Student: The target is a bacterial EndoU nuclease domain-containing protein from Bacillota, possibly just one domain of it: MNIEKTYPNGVRTGNVPHHKTPSKRTGIGQSWFPENWTSKDIETAGQHIASQPNFASAKNGEVIFGDYNGVRVGVIKTDGKIGTIFPDGTKQP

The starting nanobody is: QLQLVESGGGLVQAGGSMRLSCAASRNIANFLSGWHRQAPGKQRELVAKIIVGDTDYADSVKGRFTISRDNTKNTVYLQMNSLKVEDTAVYYCAAFDYQTEENYWGQGTQVTVSS

How does it sit?

Tutor: The structures and binding effects here all come from prediction, not measurement. Numbering is sequential along each chain, not by antibody convention.

In CDR2, binder I51 and V52 lie against target F65, while binder D54 and D56 form salt bridges with target R72 and K5, respectively. CDR3 covers the target from S23 to G29 and reaches target I76 and F86. Framework residues add contacts around target I28.

Student: What does I to W at position 51 of the binder do?

Tutor: I51 rests on target F65 and T90. Predicted binding is greatly reduced, with no reliable pose. The indole is probably too bulky for this space.

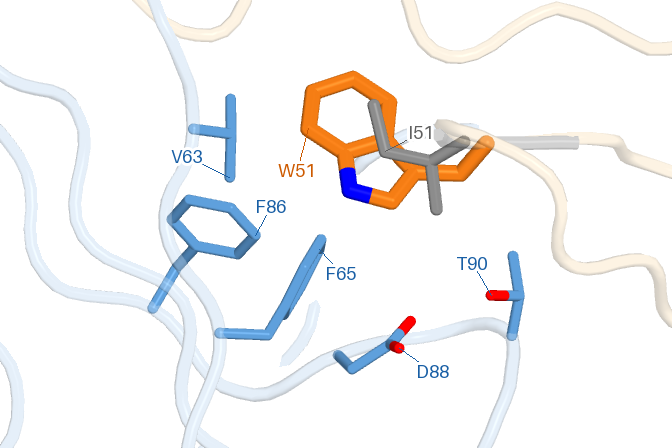
I to W at position 51 near target F65, F86 and T90, with the old side chain gray, the new one orange and target residues blue. These views use one predicted model apiece and draw its polar contacts as dashes; the description keeps to bonds found in a majority of the models.

Student: And N to Q at position 103?

Tutor: N103 touches target G27 and hydrogen-bonds to the backbone of target S23 and I28. Predicted binding is essentially unchanged, so the starting design remains the incumbent, our best so far. Glutamine bonds to the backbone of target G27 and I28, and new contacts elsewhere may help offset the lost S23 bond.

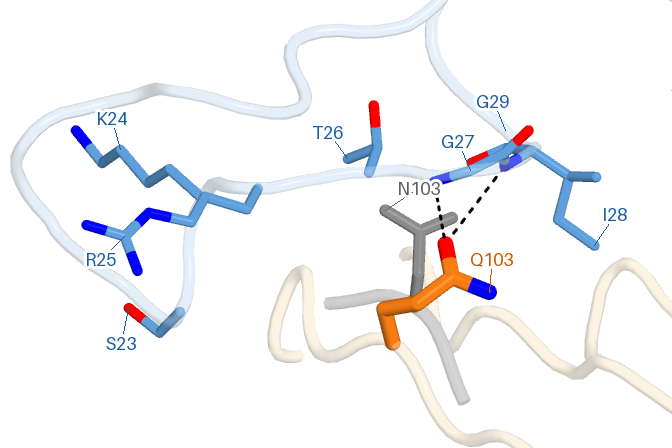
N to Q at position 103, beside target S23, G27 and I28.

Student: What about F to S at position 96 with Y to W at position 98?

Tutor: F96 lies on target G29, and Y98 on target F86. The pair is computed to be strongly unfavorable, and the binder cannot be placed with confidence. Losing one ring or enlarging the other could each spoil the fit.

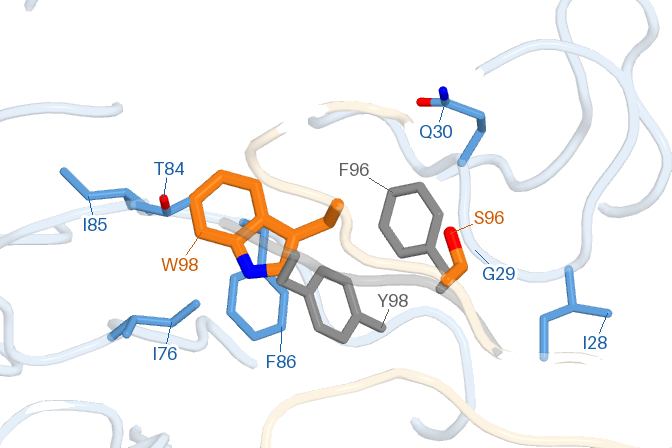
F to S at position 96 and Y to W at position 98, overlaid on the earlier pose near target G29 and F86.

Student: S to D at position 33, together with T to I at position 100?

Tutor: S33 grazes target I28, and the backbone of T100 bonds to target K24. Predicted binding is sharply reduced, leaving no dependable pose. A carboxylate beside nonpolar I28 may be costly, though the other swap could also contribute.

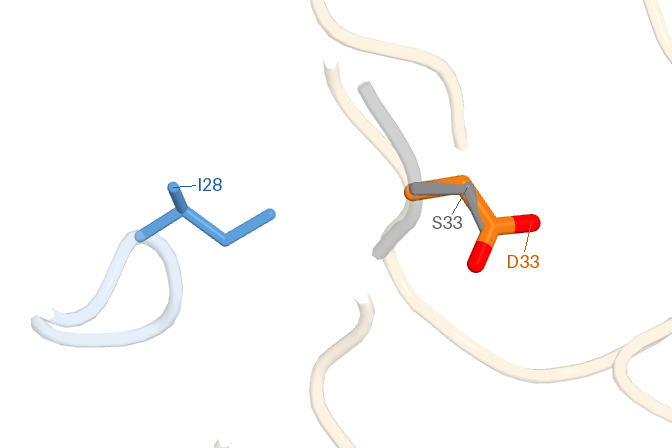
S to D at position 33, next to target I28.

Student: How about F to I at position 96 and E to D at position 102?

Tutor: F96 covers target G29, while E102 leans on target S23 and K24. This variant is computed to be very unfavorable. No convincing pose emerges, so it is only a guess that the shorter side chains miss their partners.

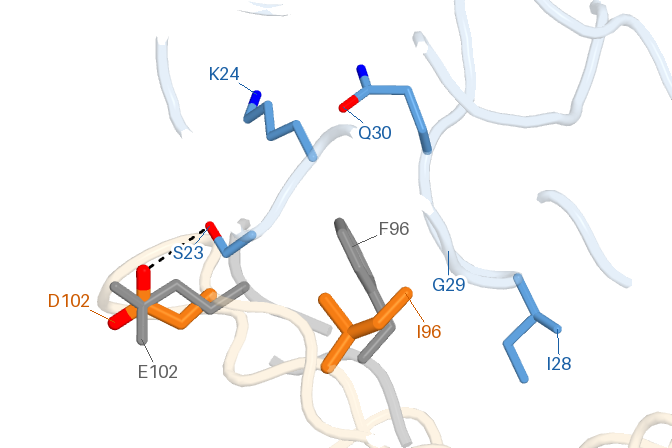
F to I at position 96 and E to D at position 102, with target S23, K24 and G29.

Student: What happens with I to V at position 51?

Tutor: The isoleucine contacts target F65 and T90. Predicted binding is reduced. Valine keeps both partners but, one carbon smaller, probably fills the space less well. Binder N103 also loses its backbone bond to target S23.

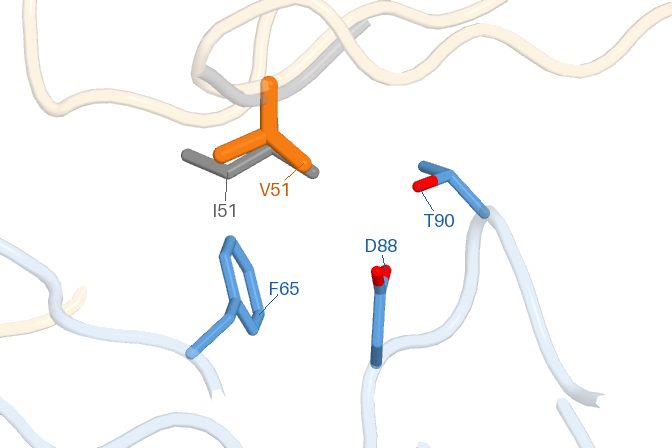
I to V at position 51, against target F65 and T90.

Student: And N to S at position 30 with N to S at position 103?

Tutor: N30 only skims target G61, V63 and I76, while N103 engages target S23, G27 and I28. Predicted binding is improved, and this variant becomes the incumbent, carrying both serines forward.

S30 settles against target I76. S103 keeps the G27 contact and the I28 hydrogen bond, and binder F96 and D54 gain contacts with target I28 and D88, respectively. Smaller side chains may let the loops seat more closely, but neither swap can take the credit alone.

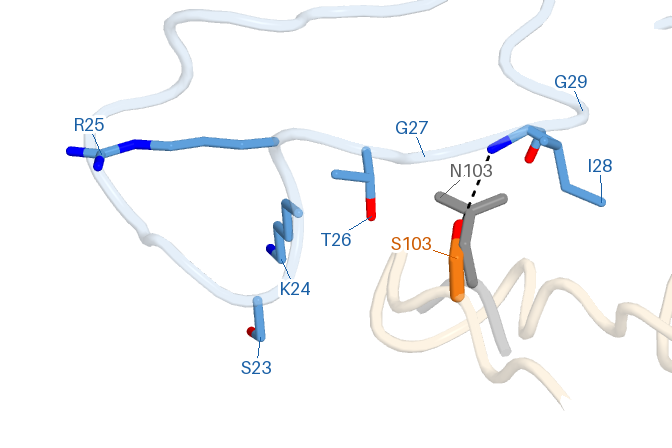
N to S at position 103, alongside target S23, G27 and I28.

Student: From there, what does D to E at position 54 do?

Tutor: D54 pairs with target R72 and touches target K91 and D88, despite sharing D88's charge. The swap is computed to be unfavorable. Glutamate keeps the salt bridge but loses the other contacts, and binder I51 shifts from target T90 to F86. Length seems to matter as well as charge.

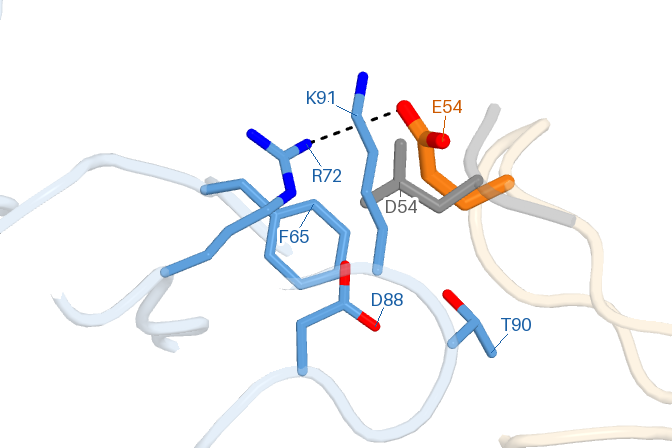
D to E at position 54, among target R72, D88 and K91.

Student: What about S to N at position 30 plus E to R at position 102?

Tutor: S30 sits on target I76, and E102 now hydrogen-bonds to target S23 and touches K24. Together the swaps reduce predicted binding. N30 bonds to the backbone of target G61 and V63, but R102 hardly reaches S23. Putting a positive charge near target K24 may outweigh the new bonds, although the two effects cannot be separated.

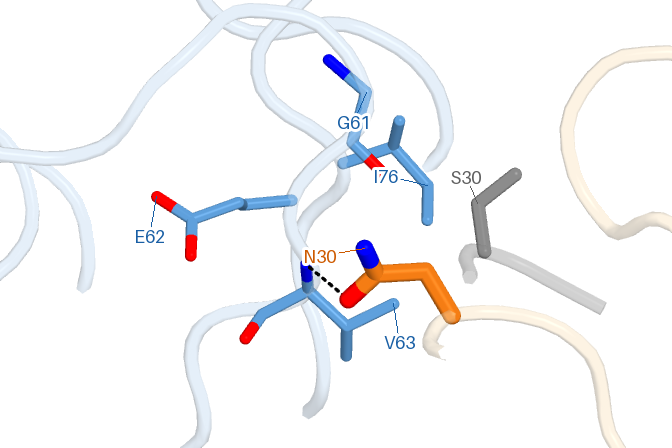
S to N at position 30, near target G61, V63 and I76.

Student: I to L at position 51, with Q to E at position 99?

Tutor: I51 meets target F65 and T90, and Q99 meets target I76. Predicted binding is reduced. Leucine trades T90 for target F86, while E99 keeps I76 and adds a hydrogen bond to target T78. The altered branching may unsettle CDR2, where D54 loses contact with target D88, or the new charge may sit poorly beside I76.

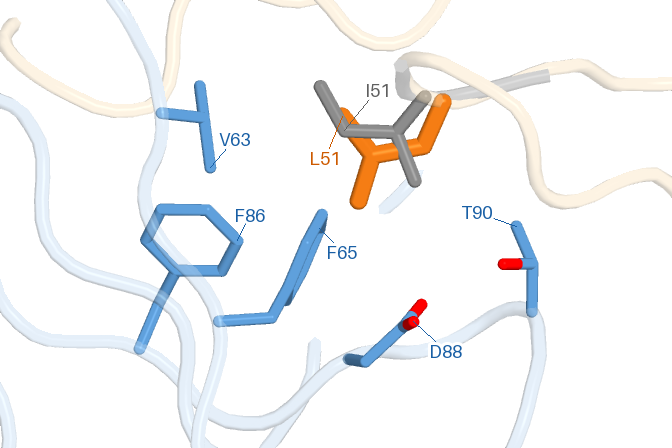
I to L at position 51, with target F65, F86 and T90.

Student: And F to I at position 96 combined with Y to E at position 98?

Tutor: In the incumbent, F96 spans target I28, G29 and Q30, and Y98 rests on target F86. The combination is computed to be highly unfavorable and yields no trustworthy pose. Removing both rings probably strips away much of CDR3's packing.

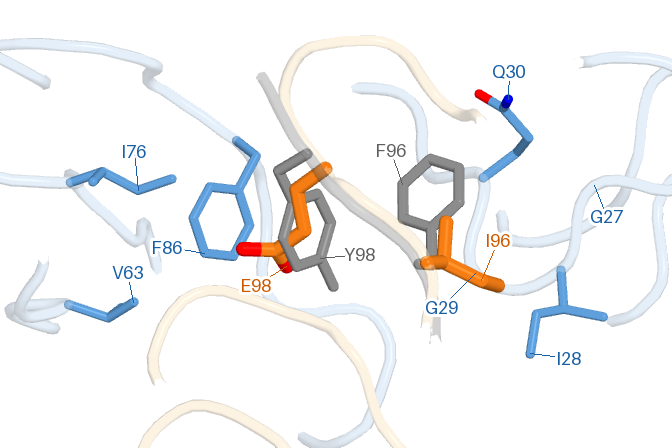
F to I at position 96 and Y to E at position 98, overlaid on the earlier pose near target I28, G29 and F86.

Student: How do V to D at position 52 and F to Q at position 96 fare?

Tutor: V52 touches target V63 and F65, and F96 lies along target I28 to Q30. There is a large reduction in predicted binding. D52 retains only F65, and Q96 makes a hydrogen bond to the backbone of target G29. That bond seems a poor exchange for nonpolar packing at two sites.

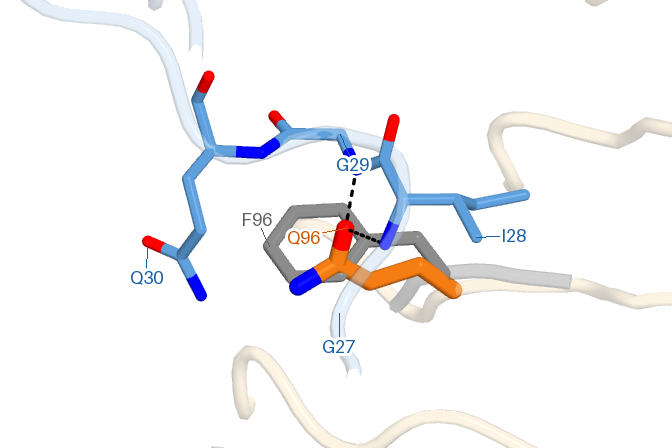
F to Q at position 96, beside target I28, G29 and Q30.

Student: What of I to D at position 51?

Tutor: Again, the isoleucine's partners are target F65 and T90. Predicted binding is severely reduced, and the pose becomes uncertain. Aspartate would probably have to shed water beside F65 with little in return.

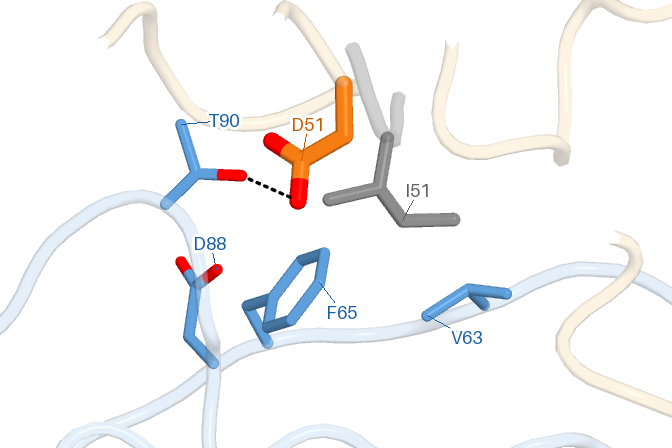
I to D at position 51, near target F65, D88 and T90.

Student: And D to G at position 54?

Tutor: D54 bridges to target R72 and lies against D88 and K91. This swap is computed to be strongly unfavorable. Glycine merely brushes target T90, and binder S30 and E102 lose packing too. The missing salt bridge is a likely cause, perhaps along with a looser loop.

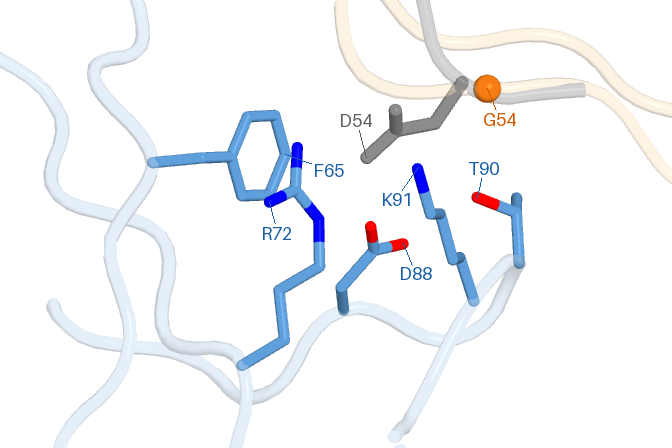
D to G at position 54, with target R72, T90 and K91.

Student: What about S to K at position 30 and T to V at position 100?

Tutor: S30 contacts target I76, and T100 has its backbone bond to target K24. Predicted binding is reduced. K30 only skims target G61, V63 and I76, and V100 grazes K24 without the bond. Either weakened contact could be responsible.

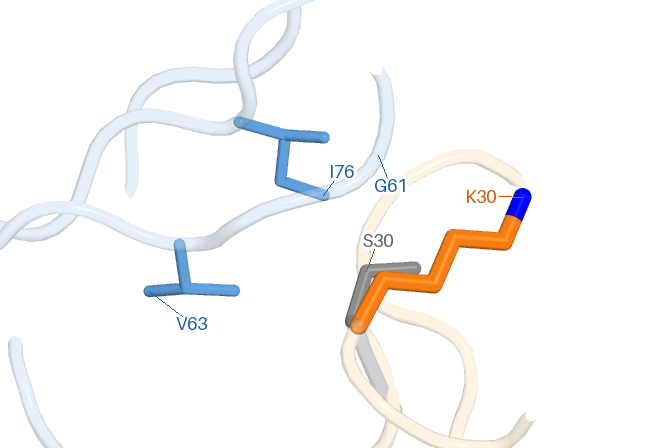
S to K at position 30, near target G61, V63 and I76.

Student: What does A to R at position 29 do?

Tutor: A29 makes only faint contact with target G61 and V63. The swap is computed to be favorable and joins the two serines in the incumbent. Arginine lies against target G61 and E62, apparently reaching surface that alanine cannot. Its charge may suit E62, though no salt bridge is predicted.

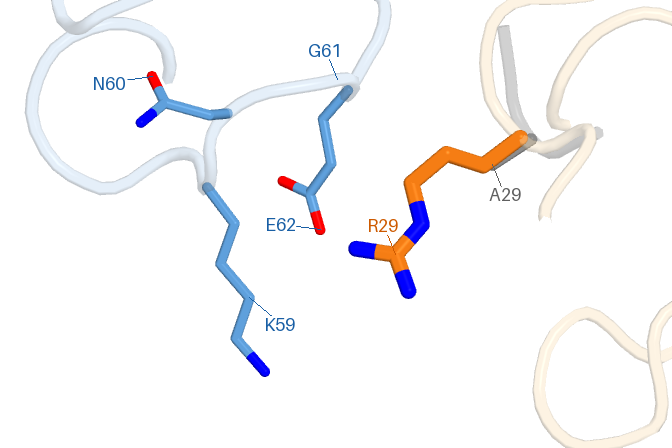
A to R at position 29, beside target G61 and E62.

Student: And D to L at position 54 with T to D at position 55?

Tutor: D54 still pairs with target R72 and touches D88 and K91, while T55 scarcely meets target T90. Predicted binding is greatly reduced. L54 lies against target F65, and D55 finds no stable partner. An acid one position along apparently cannot replace the salt bridge.

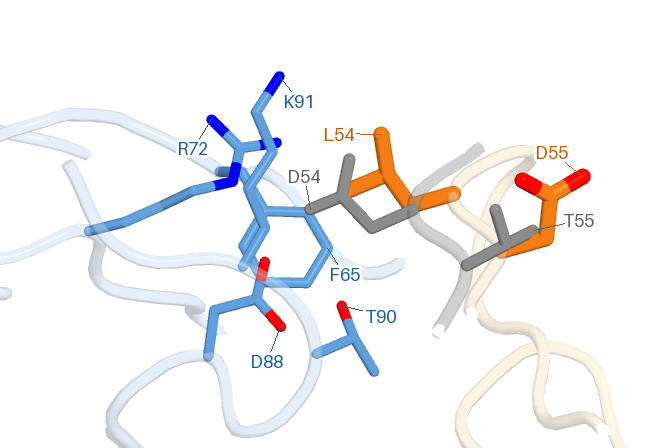
D to L at position 54 and T to D at position 55, with target F65, R72 and T90.

Student: Which design comes out best overall?

Tutor: It combines A to R at position 29, N to S at position 30 and N to S at position 103. Its predicted binding is much improved over the start, with a confidently modelled interface: QLQLVESGGGLVQAGGSMRLSCAASRNIRSFLSGWHRQAPGKQRELVAKIIVGDTDYADSVKGRFTISRDNTKNTVYLQMNSLKVEDTAVYYCAAFDYQTEESYWGQGTQVTVSS

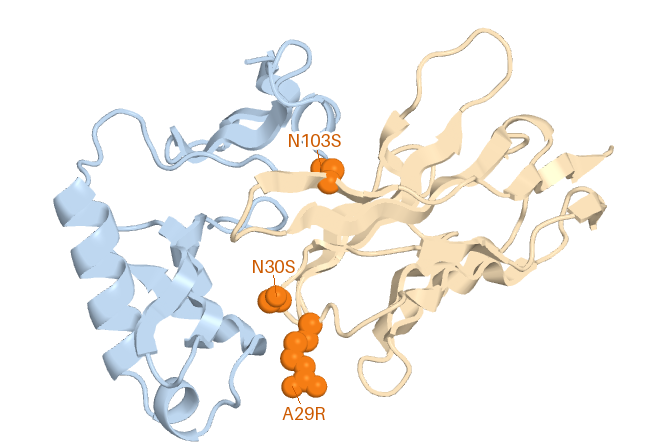
The whole final complex, with the target pale blue, the binder pale orange and side chains that differ from the start as orange spheres.

Student: So what does this target want from a binder?

Tutor: The predictions favor closely fitted nonpolar side chains against target F65, supplied by binder I51 and V52. Beside them, they favor a short acid, binder D54, paired with target R72. In CDR3 they favor keeping aromatic F96 over target I28 to Q30, Y98 on target F86, and E102 by target S23 and K24. The evidence for those three and for V52 comes only from paired swaps. Serines at binder positions 30 and 103 are favored together, as is a long arginine at 29 reaching target G61 and E62.

The predictions argue against resizing or charging position 51, lengthening or removing the acid at 54, and giving up nonpolar packing for a hydrogen bond.